# A nanobody against a MerR family transcriptional regulator

Target, from Alphaproteobacteria: MADDNKTYTEEEILAELRLVTRSQLSIWIREGMVRPQMQAGQPLFDEMDRTRIELISTLCHDFEVNDDALCVFLNYLDQVHTLRRDMTRLMRAIDQQPGAIRQAILDHWENS

Starting nanobody: EVQLVESGGGLVQAGGSLRLSCVASGILFLSLFMAWYRQPPGNERDWVATILDGITKYADSVKGRFTVSRDNAKNTLYLQMNSLEPEDTATYYCWDVYDSIWGQGTLVTVSS

The two are predicted to dock like this:
Amino acid sequence: MADDNKTYTEEEILAELRLVTRSQLSIWIREGMVRPQMQAGQPLFDEMDRTRIELISTLCHDFEVNDDALCVFLNYLDQVHTLRRDMTRLMRAIDQQPGAIRQAILDHWENS
Amino acid sequence: EVQLVESGGGLVQAGGSLRLSCVASGILFLSLFMAWYRQPPGNERDWVATILDGITKYADSVKGRFTVSRDNAKNTLYLQMNSLEPEDTATYYCWDVYDSIWGQGTLVTVSS
């Protein structure tokens, strides 16, 4: 089981994700791209936050997406990911139906 | 519960070629945002290549020798490795960047 309850201080994030600077992380938090919990006036990051920061860093480092475009690009990336995951879940639900029901759904799909 | 499984590793002589595969299960669509990393024995993981949709970026050490491709019908990401050098010896991992899912790795050994 991953450490779903594990939390990271800002210093731990910067130490683990060495391509991330403190100023970048501050901007990402300010712009709402990362939303950590606040404890004693300091950000506290969970595993989802760490994963998000790593995603943003990968975009910046690997594809040189500048700060101005970063939030917009992330919003679209999130939308695409959500749509693809929702479609996967829908197709699995359809596959679990009796064959006649599944075929009726597919027939209507083709006539749309 | 997306799972990634790498394969295609093995022993090869310097100058040779290998093609690694990374098969994704649990999703209808292979993630748009994927990467290859490698971990040489006794060292940290090194970035090899990242693909976002149809755009691929490579580490300088592998440019011109390695090629990433994808087959969406098979939910498979490939790493074609040509002109292999002993320094390419490592365990190779595929990574779903968006969801932060790693495969278990496949060992590539390049002998002199």
């Amino acid at each position: 089981m991953a450490d779903d309850n594990k939390t990271y201080t800002e210093e731990e994030i910067l130490a683990e994700l060495r391509l991330v600077t403190r100023s970048q992380l501050s901007i990402w938090i300010r712009e709402g791209m990362v939303r950590p919990q606040m404890q004693a006036g300091q950000p506290l990051f969970d595993e989802m936050d760490r994963t998000r920061i790593e995603l943003i860093s990968t975009l910046c480092h690997d594809f040189e997406v500048n700060d101005d475009a970063l939030c917009v690009f992330l919003n679209y990336l999130d939308q695409v990911h959500t749509l693809r995951r929702d479609m996967t879940r829908l197709m699995r639900a359809i596959d679990q139906q009796p064959g006649a029901i599944r075929q009726a759904i597919l027939d209507h799909w083709e006539n749309s | 519960e997306v799972q990634l499984v790498e394969s295609g590793g093995g022993l090869v002589q310097a100058g040779g070629s290998l093609r690694l595969s990374c098969v994704a299960s649990g999703i209808l669509f292979l993630s748009l945002f994927m990467a290859w990393y490698r971990q040489p024995p006794g060292n940290e993981r090194d970035w090899v290549a990242t693909i976002l949709d149809g755009i691929t970026k490579y580490a300088d050490s592998v440019k011109g020798r390695f090629t990433v491709s994808r087959d969406n019908a098979k939910n498979t990401l490939y790493l074609q490795m040509n002109s292999l050098e002993p320094e390419d010896t490592a365990t190779y991992y595929c990574w779903d960047v968006y969801d932060s899912i790693w495969g278990q790795g496949t060992l590539v050994t390049v002998s002199s």

The site is largely helical. Target Leu55, Leu59, Phe63, Phe73 and Leu77 form a hydrophobic patch, bordered by Glu54, Asp62, Asp78 and His81. The binder's CDR1 loop also runs along the target from Arg84 to Arg92. Numbering is sequential along each chain, without an antibody scheme.

All structures and outcomes here come from computer prediction and may not match real binding. Each round edits the working design, the best so far, which stays unchanged unless an edit is said to carry forward.

## Contacts across the loops

Round 1 combines Ile27Tyr, Phe33Leu, Leu52Asn and Asp99Asn, and predicted binding is greatly diminished. The variant has no reliable placement on the target. Originally, binder Phe33 covers target Leu55, Thr58, Leu59, Phe63 and Leu77, while binder Leu52 meets target Phe63 and Phe73. A smaller side chain and a polar amide may cover this patch poorly, but neither edit is isolated.

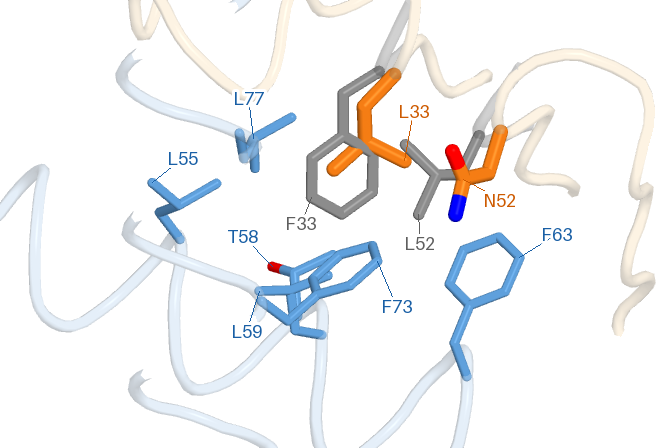
Phe33Leu and Leu52Asn overlaid on the earlier pose near target Leu55, Phe63 and Phe73, with old side chains gray, new ones orange and target residues blue. Here and below, any dashes link polar atoms that lie close in one sampled model; the discussion ignores those that don't recur across predictions.

In round 2, Leu32Gln, Leu52Tyr, Tyr98Phe and Ser100Ala make the binder far less sticky in the model, which finds no dependable arrangement. Binder Tyr98 ordinarily lies against target Leu55, Leu77 and His81 and hydrogen-bonds to Asp78. Phenylalanine lacks the hydroxyl for that bond, one possible cost among several.

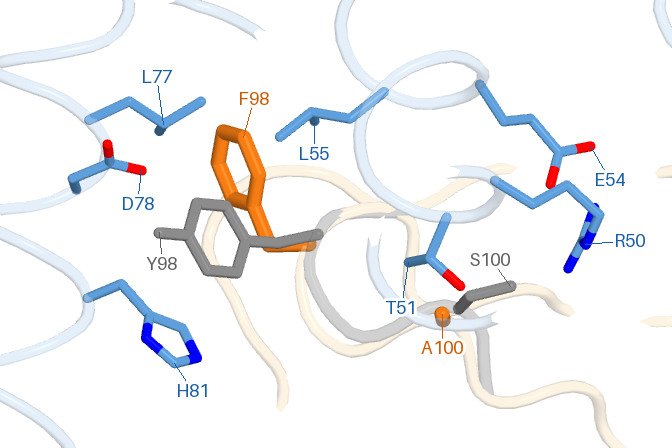
Tyr98Phe and Ser100Ala overlaid on the earlier pose near target Thr51, Leu77 and Asp78.

Following Leu28Tyr, Phe29Asp, Val97Gly and Asp99Glu in round 3, the binder is expected to bind more weakly. The pose shifts. Binder Tyr28 loses the backbone hydrogen bond to target Thr88, Asp29 gives up the ring's contacts with target Arg84 and Met87, and Gly97 leaves target Thr58. Binder Glu99 keeps the bond to target His81, so the losses probably lie elsewhere.

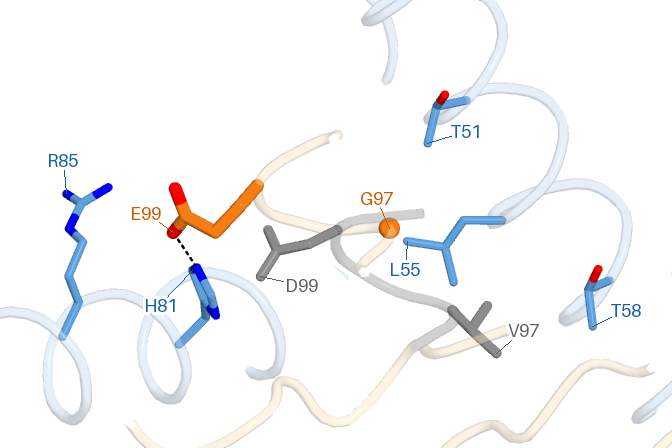
Asp99Glu and Val97Gly near target Thr58 and His81.

Round 4 tests Ile27Val, Leu30Val, Lys57Tyr and Tyr98Ser, and the computed outcome is strongly negative. In a shifted pose, binder Tyr57 reaches target Leu59, Phe63 and Val65, but CDR1 loses backbone hydrogen bonds to target Arg84, Thr88 and Arg92. Binder Ser98 trades the ring's broad contact for a backbone bond to target Arg52, apparently a poor exchange.

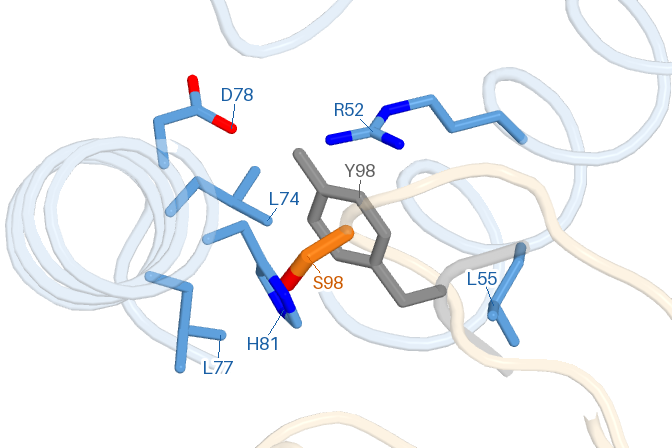
Tyr98Ser near target Arg52, Leu77, Asp78 and His81.

In round 5, Leu32Phe and Leu52Trp sharply weaken the predicted association, leaving the binder's position uncertain. The binder's leucines had touched target Arg84 and the Phe63–Phe73 pair, respectively. Both replacements remain hydrophobic, so their bulk or shape may be at fault.

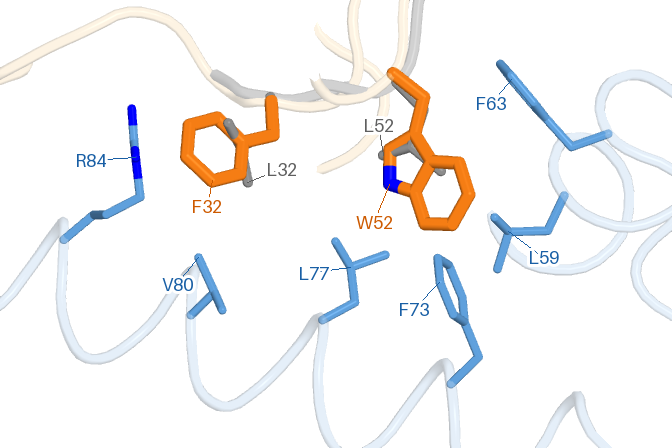
Leu52Trp and Leu32Phe overlaid on the earlier pose near target Phe63, Phe73 and Arg84.

Round 6 makes Leu30Ile, and predicted binding is roughly preserved. This position hydrogen-bonds to target Arg84 through its backbone both before and after, which may explain the tolerance. Binder Leu28 gains contact with target Met91, but the edit is not kept.

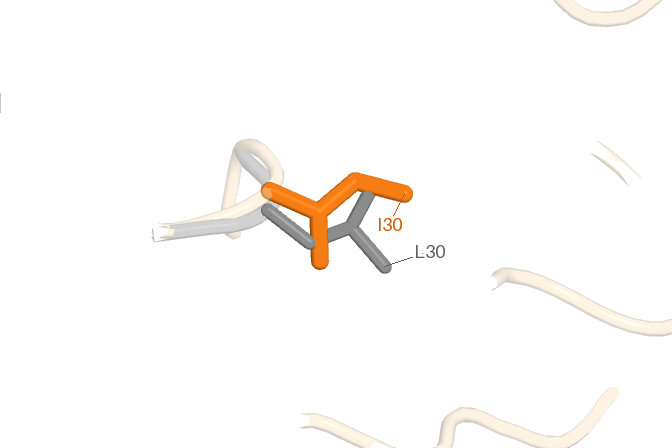
Leu30Ile, with no target residue close enough to be drawn.

## The hydrophobic patch and its rim

In round 7, Tyr98Leu leaves the modelled binder much less sticky, with no trustworthy pose. Leucine can neither match the flat ring against target Leu55, Leu77 and His81 nor hydrogen-bond to Asp78. This lone edit suggests that hydrophobicity is not enough here.

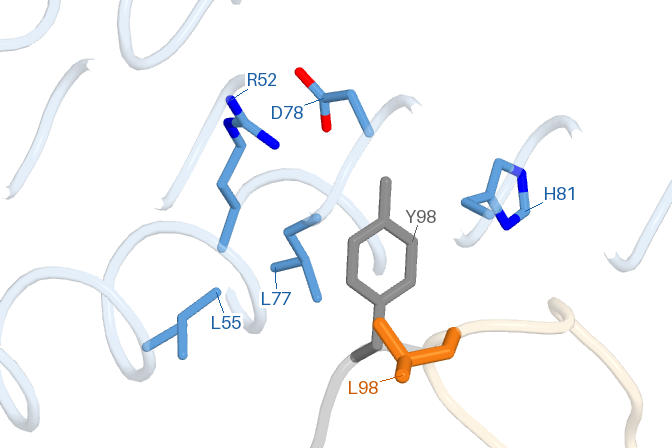
Tyr98Leu near target Leu55, Leu77, Asp78 and His81.

With Phe33Gln, Lys57Ile, Tyr98Thr and Asp99Thr, round 8 is predicted to bind far more weakly, and no convincing complex emerges. The binder loses both rings that cover target Leu55 and Leu77, along with the carboxylate beside target His81. Their separate costs cannot be distinguished.

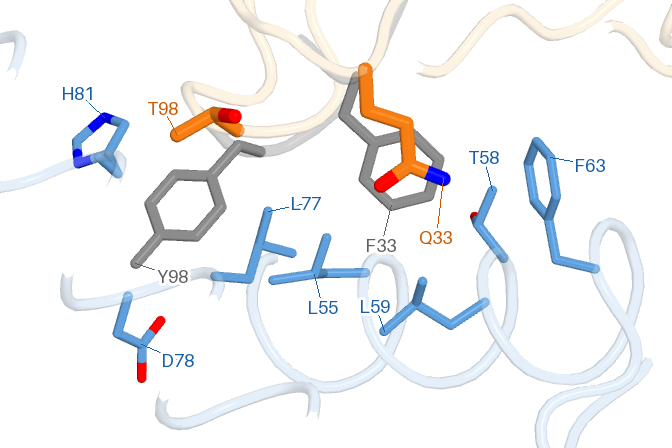
Tyr98Thr and Phe33Gln overlaid on the earlier pose near target Leu55, Leu77 and Asp78.

Round 9 tries Ser100Leu, with a strongly negative computed outcome. The binder's small serine sits against target Thr51, whereas the leucine variant cannot be placed reliably. Space at this rim may be limited.

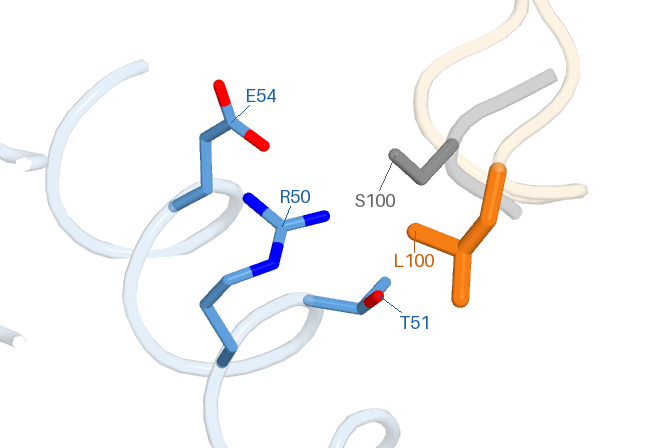
Ser100Leu overlaid on the earlier pose near target Arg50, Thr51 and Glu54.

In round 10, Phe33Lys greatly weakens the predicted association, and the pose becomes uncertain. Lysine would bring a charge among target Leu55, Leu59, Phe63 and Leu77, where shedding its surrounding water is probably costly.

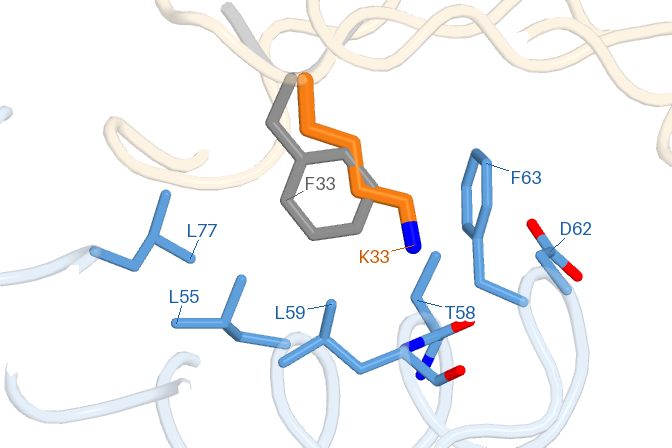
Phe33Lys overlaid on the earlier pose near target Leu55, Leu59, Phe63 and Leu77.

## CDR1 and the surrounding surface

Round 11 pairs Ile27His with Leu32Ile, and predicted binding is enhanced. Binder position 27 only grazes target Thr88 and Arg92, before and after. Position 32 moves from target Arg84 to Leu77, a natural partner for a hydrocarbon side chain. That may explain the gain, although neither edit is tested alone. Both carry forward.

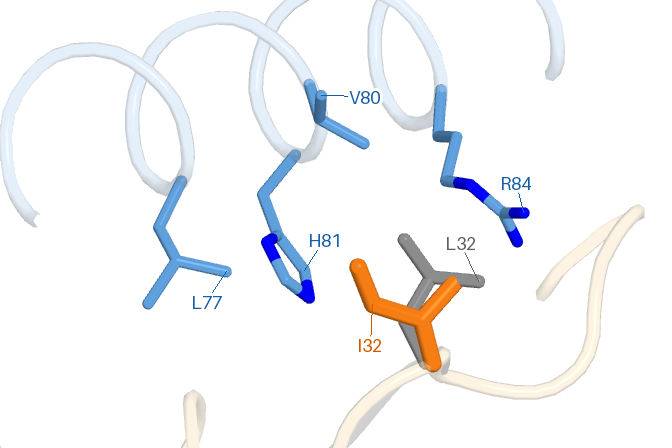
Leu32Ile near target Leu77, Val80 and Arg84.

In round 12, Phe33Ser renders the binder far less sticky in the prediction, without a credible pose. Serine is uncharged but small and polar, and it probably leaves the target's Leu55–Phe63 surface poorly covered.

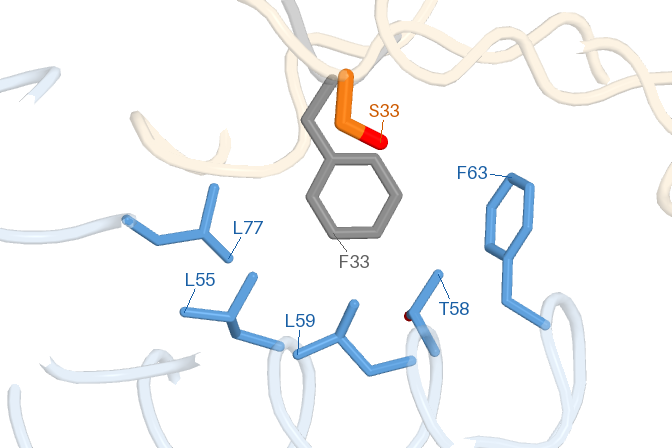
Phe33Ser overlaid on the earlier pose near target Leu55, Leu59 and Phe63.

After Gly26Met, Thr50Leu, Lys57Arg and Ser100Tyr in round 13, expected binding is much weaker. The pose shifts, and binder Arg57 forms salt bridges with target Glu54 and Asp62. However, binder positions 26 and 50 lose their hydrogen bonds to target Arg92 and Asp62, and binder Phe33 leaves target Thr58 and Leu59. The new charge pairs apparently cannot compensate.

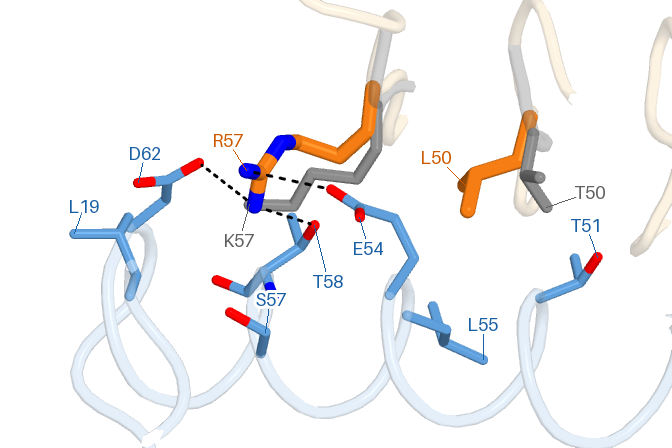
Lys57Arg and Thr50Leu near target Glu54, Thr58 and Asp62, with the old binder overlaid on the new pose.

Round 14 makes Ser31Pro, and the computed outcome is positive. The serine brushes target His81 and the proline brushes Arg84, so direct contact explains little. Proline restricts the backbone and may steady CDR1, where binder Leu28 now reaches target Met87. The edit carries forward.

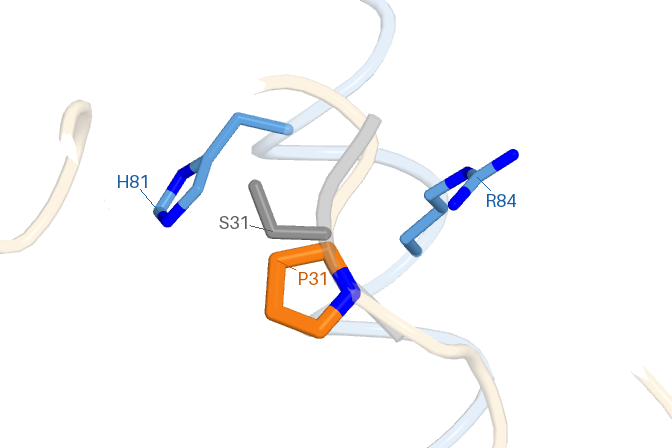
Ser31Pro near target His81 and Arg84.

In round 15, Pro31Ser, Ile32Met, Phe33Leu and Asp99Pro greatly weaken the modelled association. Besides undoing the previous edit, they cost binder position 32 its contacts with target Leu77, Val80 and Arg84. Binder Leu33 retains only target Thr58 and Leu59, and Pro99 loses the hydrogen bond to target His81. Any of these changes could contribute.

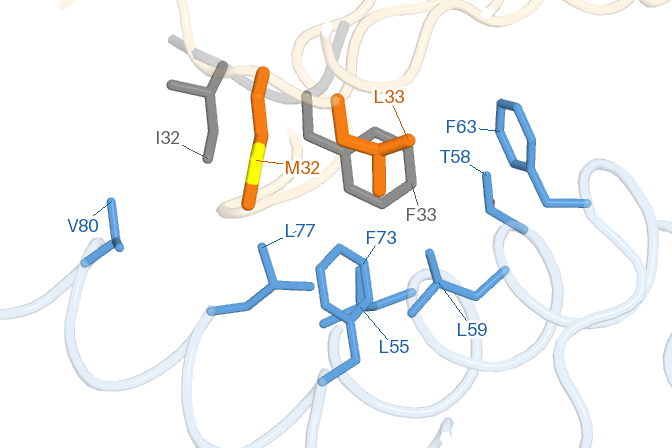
Phe33Leu and Ile32Met near target Thr58, Leu59, Leu77 and Val80.

## CDR3 and the Glu54 helix

Round 16 tests Trp95His, and predicted binding is diminished. The tryptophan rests against target Glu54, which the smaller histidine hardly reaches. Binder Val97 also loses target Leu55, suggesting a looser fit along this helix.

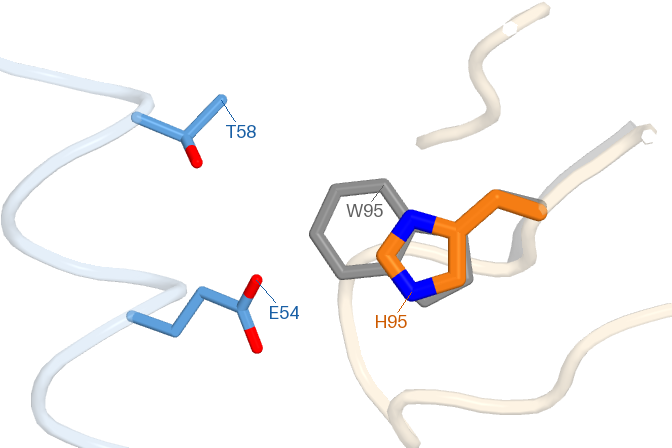
Trp95His near target Glu54 and Thr58.

In round 17, Phe33Val, Trp95His, Val97Ile and Ser100Gly make the binder stickier in the model. Binder Val33 only skims target Leu55 and Thr58, but Ile97 covers both and adds Glu54. Binder His95 now hydrogen-bonds to target Glu54, while Gly100 stays lightly against Thr51. The smaller side chains may let CDR3 settle differently. No edit earns individual credit, and histidine's earlier loss shows how much context matters. All four carry forward.

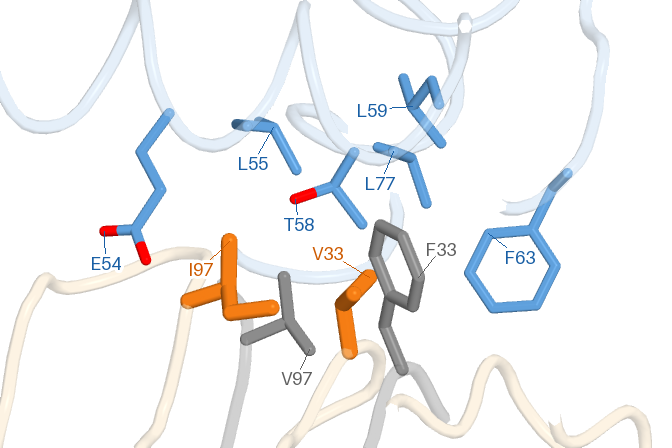
Phe33Val and Val97Ile near target Glu54, Leu55 and Thr58.

## What the target wants

The best design carries Ile27His, Ser31Pro, Leu32Ile, Phe33Val, Trp95His, Val97Ile and Ser100Gly. Its interface is confidently modelled, and it is predicted to bind far better than the starting nanobody.

Final sequence: EVQLVESGGGLVQAGGSLRLSCVASGHLFLPIVMAWYRQPPGNERDWVATILDGITKYADSVKGRFTVSRDNAKNTLYLQMNSLEPEDTATYYCHDIYDGIWGQGTLVTVSS

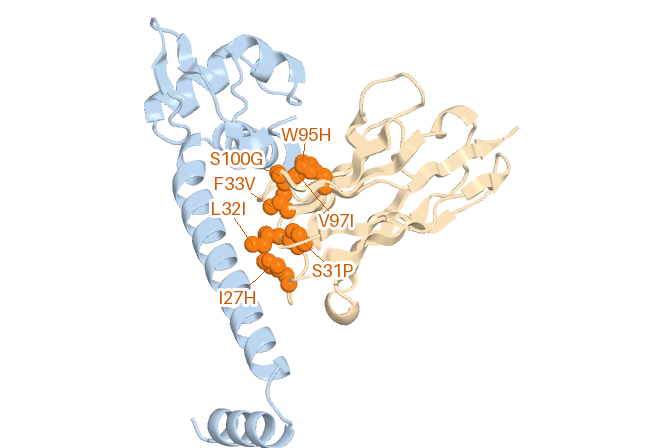
The final complex, with the target pale blue, the binder pale orange and side chains that differ from the start as orange spheres.

The predictions favor a hydrophobic center with hydrogen bonds around it. Binder Tyr98 supplies both, covering target Leu55 and Leu77 while bonding to Asp78. Aliphatic side chains at binder positions 32, 52 and 97 suit target Leu77, Phe63 and Leu55, respectively. Position 33 appears to need a nonpolar residue, with valine accepted alongside the CDR3 edits.

At the rim, the favored design pairs binder Thr50 with target Asp62, Asp99 with target His81 and, in this combination, His95 with target Glu54. CDR1 keeps backbone bonds to target Arg84, Thr88 and Arg92, with Leu28 and Phe29 against target Met87 and a proline at position 31.

The predictions argue against replacing binder Tyr98, putting polar or charged residues at 33, enlarging position 100, or adding large rings at 32 and 52 together.